Engineer: The target is a GIY-YIG domain-containing protein from unclassified Candidatus Saccharibacteria, possibly one domain of it: MSLKAYFTSDQFYDMDGPHTSVEPLLKKSGVYLITTRHQDNTHKVIDVGESHNVHERVSSHDRSQEWQKHIADTLYVSTLYCNEQTRMIIEQQLRMFHKPPVGVR

The starting binder is a nanobody, numbered sequentially along its chain rather than by an antibody scheme: QVQLVESGGGLVQAGGSLRLSCAASGSIDGFYAMGWYRQAPGKQRELVAAILFDISINYADSVKGRFTLSRDNAKNTVYLQMNSLKPEDTAVYYCNVELEEDYWGQGTQVTVSS

Where do they meet?

Analyst: The nanobody's CDR2 lies against target F7, Q11, Y13, L80 and C82, and a helix bearing T86, I89, I90 and Q93. CDR1 and CDR3 meet the target's stretch from Y81 to T86, and CDR3 also reaches K28. Every structure and binding outcome here is computed, not measured.

Engineer: Binder L52, in CDR2, packs against target I89. Is predicted binding enhanced by L52I?

Analyst: No, diminished, so leucine stays. Isoleucine touches target Y13 and I90 as well as I89, and those added contacts don't explain the decline.

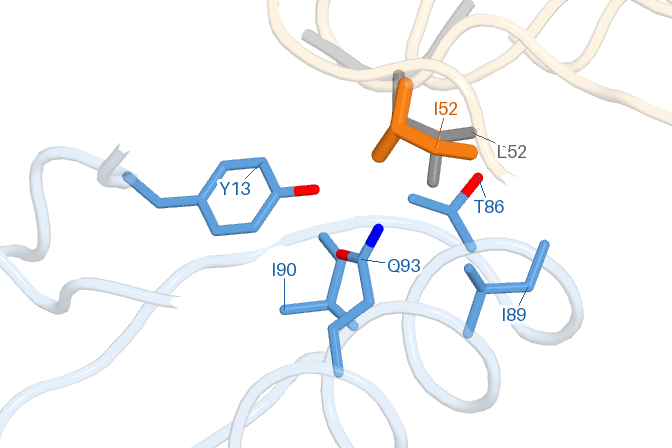
Close-up of L52I with target Y13, I89 and I90; in the close-ups, old side chains are gray, new ones orange and target residues blue. Each close-up shows one of several predicted models, with close polar atoms joined by dashes; some don't hold up in repeat predictions, and the text doesn't count them.

Engineer: Binder N58, also in CDR2, rests on target I89. How would N58L fare against the starting design?

Analyst: Likely far worse. The design has no reliable pose, so there are no contacts to interpret. Adding hydrophobicity beside I89 is apparently not enough.

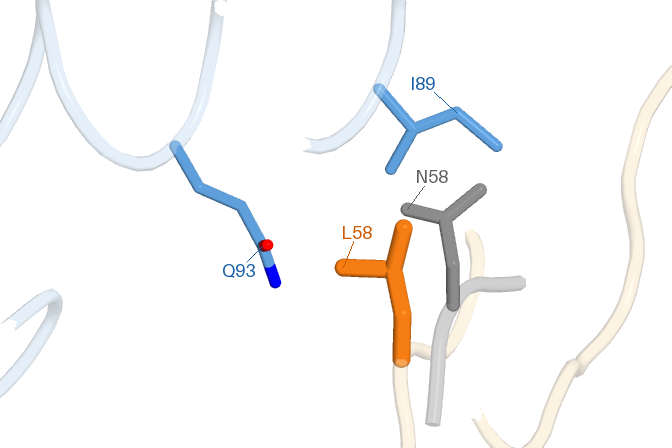
Close-up of N58L with target I89 and Q93.

Engineer: Rate N58F, at that same contact with I89, as positive, negative or null for predicted affinity.

Analyst: Positive, most likely, and by a large margin. It becomes the best design so far. The partner is still target I89, but a flat aromatic ring may cover that nonpolar side chain better than a small amide or a branched leucine.

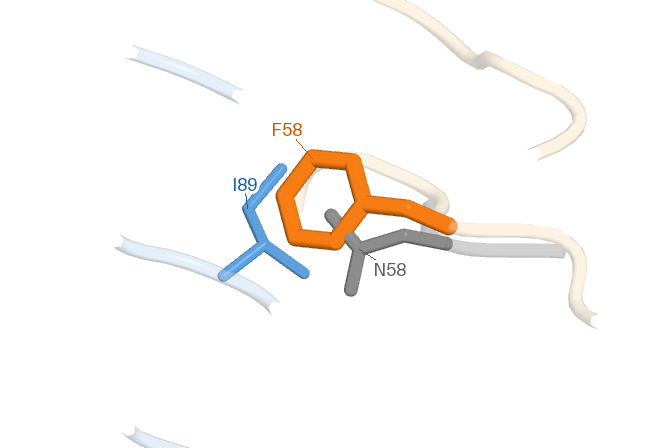
Close-up of N58F with target I89.

Engineer: Binder L52 and F58 now both lean on target I89. Characterise the effect of L52Y/F58Y.

Analyst: Very unfavourable: predicted binding suffers, and no dependable pose emerges. Tyrosine could crowd position 52, or either hydroxyl could be buried without a partner, but the two substitutions can't be judged separately.

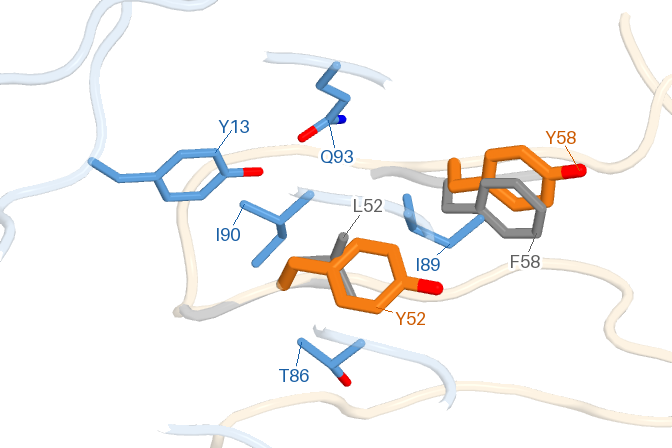
Close-up of L52Y/F58Y with target Y13, T86, I89 and I90.

Engineer: In CDR3, binder E98 packs against target N83 and hydrogen-bonds to its backbone and to T86. Does E98P enhance binding?

Analyst: No, predicted binding is greatly diminished, and the nanobody's placement becomes uncertain. Proline lacks the carboxylate that accepts those hydrogen bonds, and it may also distort the loop.

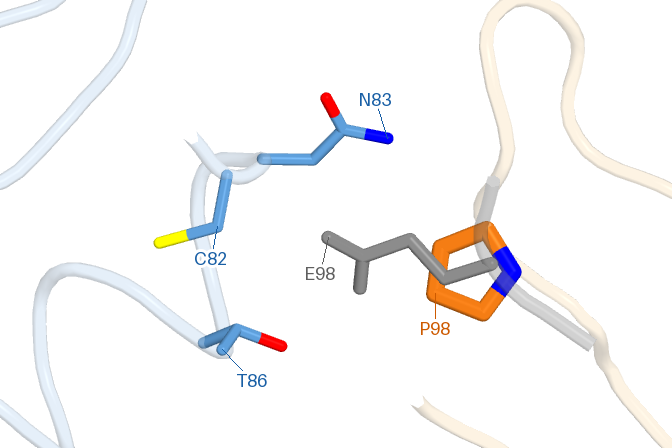
Close-up of E98P laid onto the earlier design's pose, with target C82, N83 and T86.

Engineer: Suppose the binder carries L52V/E98H, changing the leucine on target I89 and the glutamate bonded to N83 and T86. How does it compare with the best design so far?

Analyst: Likely far worse, without a trustworthy pose. Histidine may be a poor stand-in for glutamate's charge and reach, though this design alone can't assign the loss to either substitution.

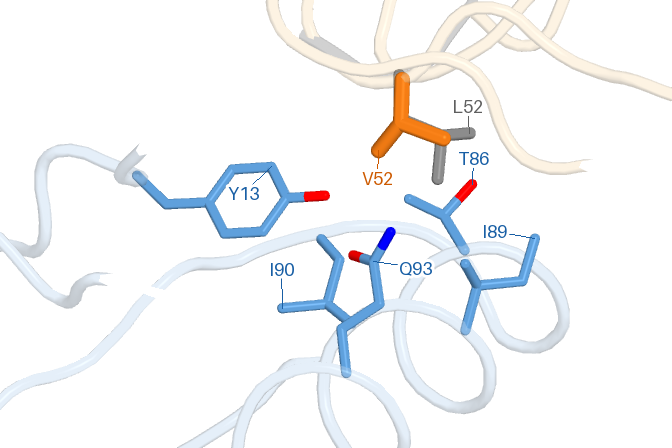
Close-up of L52V with target Y13, I89 and I90.

Engineer: Binder Y32, in CDR1, lies against target Y81 and C82. What rating does Y32P get for affinity?

Analyst: Strongly negative, most likely. Proline makes no lasting contact with the target. Binder F53 also leaves target T86, while L52 picks it up and framework Y37 meets target Q85. Proline is probably too short to reach Y81, and may reshape CDR1.

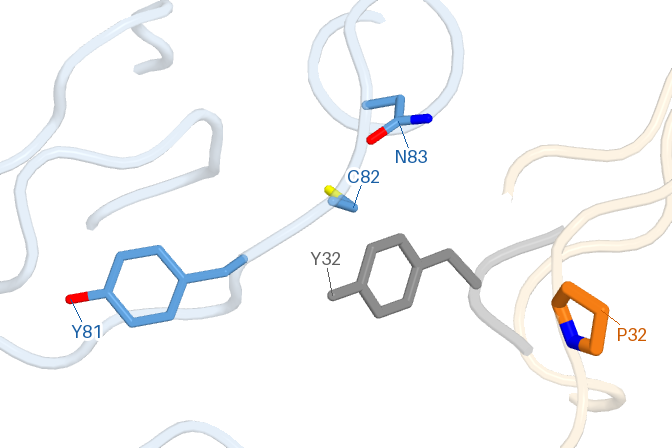
Close-up of Y32P with target Y81, C82 and N83.

Engineer: Binder F53, in CDR2, sits among target Y13, L80, C82, T86 and I90. What is the effect of F53L?

Analyst: Very unfavourable for predicted binding. Leucine keeps Y13, L80 and I90 but loses C82 and T86. Elsewhere, binder Y32 leaves target Y81, S56 loses its bond to target Q93, and E98 trades the backbone of target N83 for that of Q85. New framework contacts with target Q85 and I89 don't compensate. The ring probably fills this largely hydrophobic pocket and keeps the neighbouring contacts aligned.

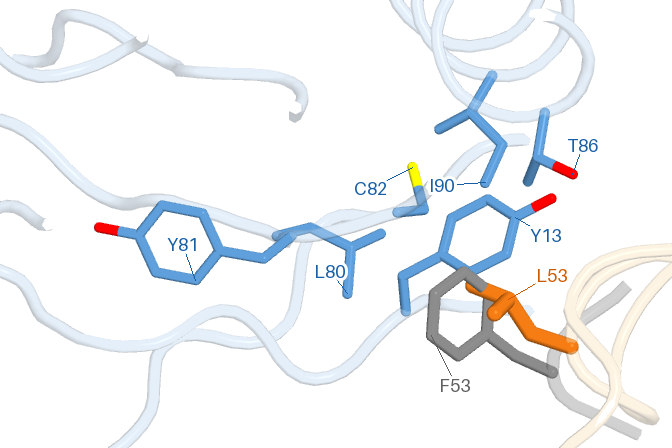
Close-up of F53L with target Y13, L80, C82, T86 and I90.

Engineer: Binder M34, in CDR1, has no persistent target contact, while I55, in CDR2, packs against target F7 and Y13. Is binding enhanced by M34L/I55V?

Analyst: Yes, it is predicted to be, making this the best design so far. L34 still stays off the target. V55 keeps F7 and Y13 and makes a backbone hydrogen bond to target Q11, as I55 did in the starting design, while binder S56 loses its bond to target Q93. Valine may seat the loop more closely, or leucine may improve internal packing; neither can take the credit alone.

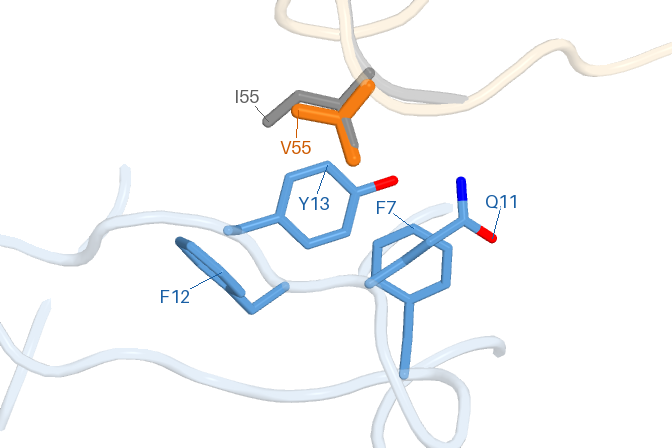
Close-up of I55V with target F7, Q11 and Y13.

Engineer: In CDR3, binder E98 bonds to target N83 and T86, and D102 just grazes N83. How would E98L/D102Q fare?

Analyst: Likely far worse than the best design so far, with no convincing pose. Leucine's side chain can't hydrogen-bond, which fits a need for glutamate at 98, but removing the charge at 102 could matter too.

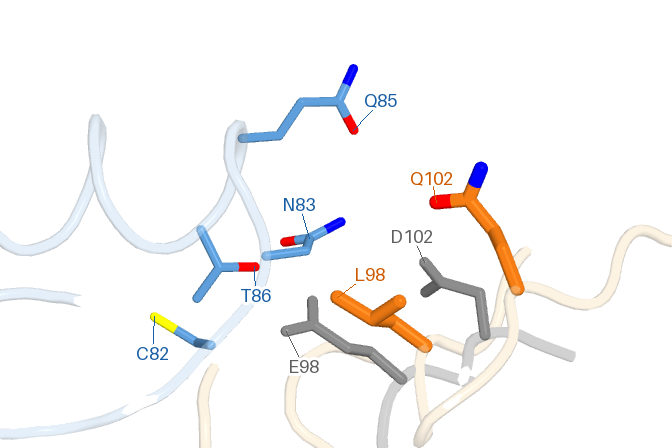
Close-up of E98L/D102Q with target C82, N83, Q85 and T86.

Engineer: Binder Y32 touches target Y81 and C82, and F58 touches I89. Is Y32K/F58N positive, negative or null?

Analyst: Null for affinity, most likely, so it isn't kept. K32 holds both contacts and adds a hydrogen bond to the backbone of target Y81. N58 still meets I89, and binder E98 gains a further bond to target N83. Since phenylalanine earlier far outdid asparagine at 58, opposing effects may be cancelling.

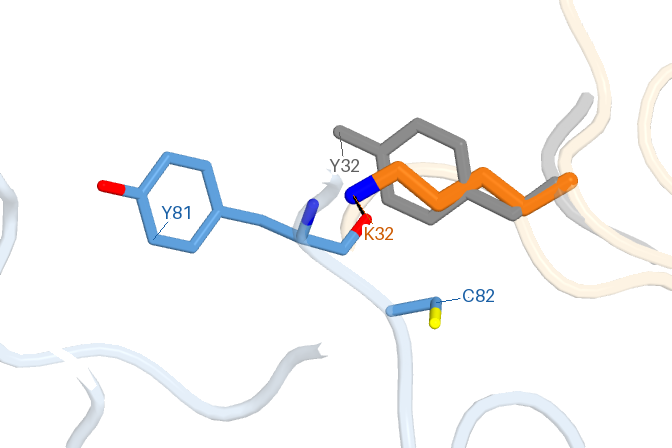
Close-up of Y32K with target Y81 and C82.

Engineer: Characterise F58M/E98S, which replaces the ring on target I89 and the glutamate at target N83 and T86.

Analyst: Very unfavourable: binding is expected to suffer, and the pose is unresolved. Serine may be too short to make glutamate's bonds, and methionine lacks a flat face. Either or both could be responsible.

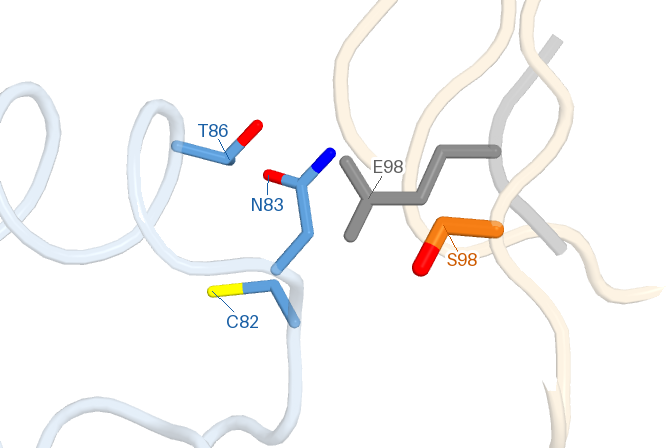
Close-up of E98S with target C82, N83 and T86.

Engineer: Does Y32K alone, replacing the tyrosine against target Y81 and C82, enhance binding?

Analyst: Yes, predicted binding is enhanced, and this is now the best design so far. Lysine again packs against both and bonds to the Y81 backbone, and binder E98 again gains its bond to target N83. Its long chain probably preserves the packing while its amine reaches a backbone carbonyl. This supports the idea that F58N cancelled its benefit earlier.

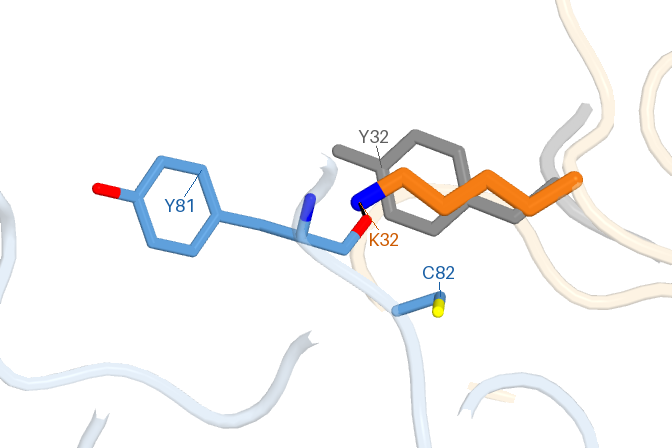
Close-up of Y32K with target Y81 and C82.

Engineer: With F58W in place of the binder's phenylalanine on target I89, how would the design fare?

Analyst: Likely on par with the best design so far, so F58 stays. Tryptophan also lies on I89, while binder Y37 loses contact with target Q85. The larger ring system seems to fit without adding anything useful.

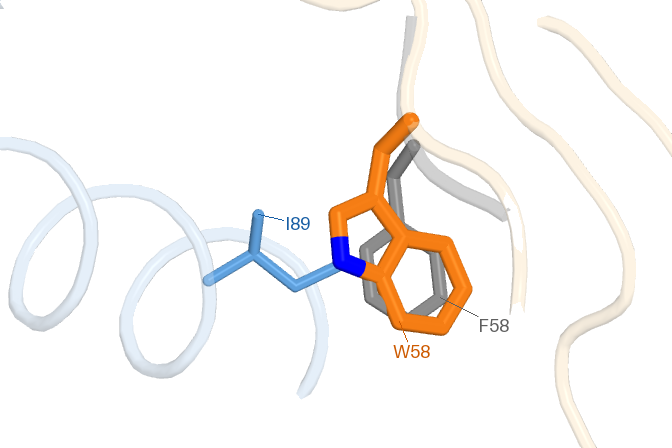
Close-up of F58W with target I89.

Engineer: Binder L52 still packs against target I89. Rate L52V alone for affinity.

Analyst: Null, most likely, and leucine is retained. Valine touches target Y13, I89 and I90, and binder F53 gains target T86. Isoleucine reached the same residues yet fared worse, so contacts alone don't settle this position. The result also points to E98H as the likelier problem in L52V/E98H, although the background has since changed.

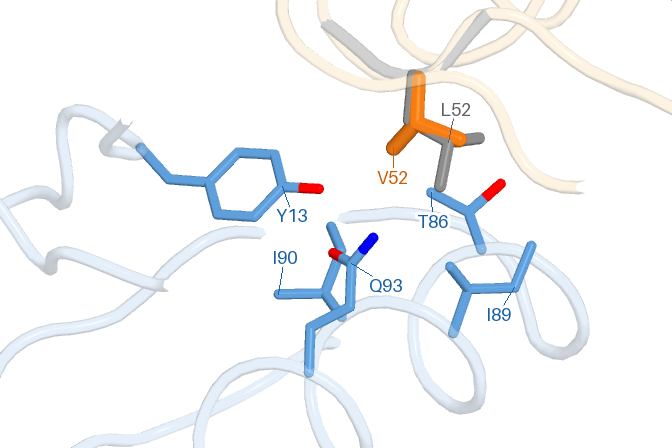
Close-up of L52V with target Y13, I89 and I90.

Engineer: Binder S56, in CDR2, packs against target F7 and hydrogen-bonds to Y13. What is the effect of S56T?

Analyst: Neutral: predicted binding is essentially unaltered, and serine stays. Threonine keeps F7 but loses the Y13 bond, and binder L52 slips off target I89. Those contacts may contribute little, or the added methyl group may offset their loss.

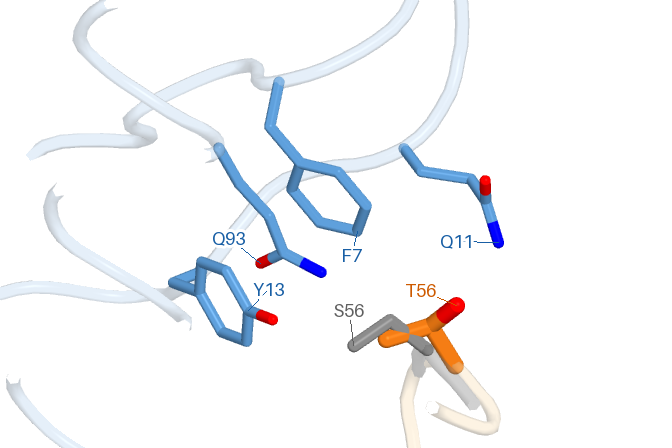
Close-up of S56T with target F7, Q11, Y13 and Q93.

Engineer: Which design is best overall?

Analyst: The one carrying Y32K/M34L/I55V/N58F, which has a confidently modelled interface and is predicted to bind far better than the start: QVQLVESGGGLVQAGGSLRLSCAASGSIDGFKALGWYRQAPGKQRELVAAILFDVSIFYADSVKGRFTLSRDNAKNTVYLQMNSLKPEDTAVYYCNVELEEDYWGQGTQVTVSS

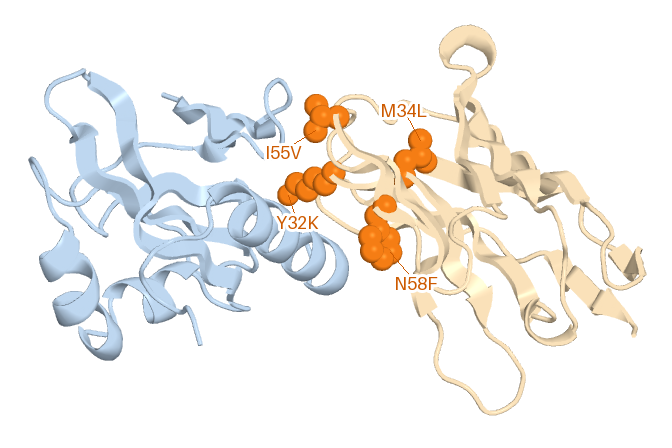
The whole final complex, with the target pale blue, the binder pale orange and side chains that differ from the start as orange spheres.

Engineer: What does this target want from a binder?

Analyst: The predictions favour aromatic packing with well-placed hydrogen bonds beside it. Binder F53 fills the pocket formed by target Y13, L80, C82 and I90, and position 58 wants phenylalanine or tryptophan over target I89. On the polar side, they favour E98 bonding to target N83 and T86, and K32 reaching the backbone of target Y81.

Around these, leucine or valine suits binder position 52, and serine or threonine suits 56. V55 lies against target F7 and Y13, with its benefit shown only alongside L34.

The predictions argue against leucine at 53 or 58, isoleucine at 52, proline at 32 or 98, and paired tyrosines at 52 and 58. Every design replacing E98 fares far worse, although only proline appears alone. Touching more target residues is not in itself a sign of better predicted binding.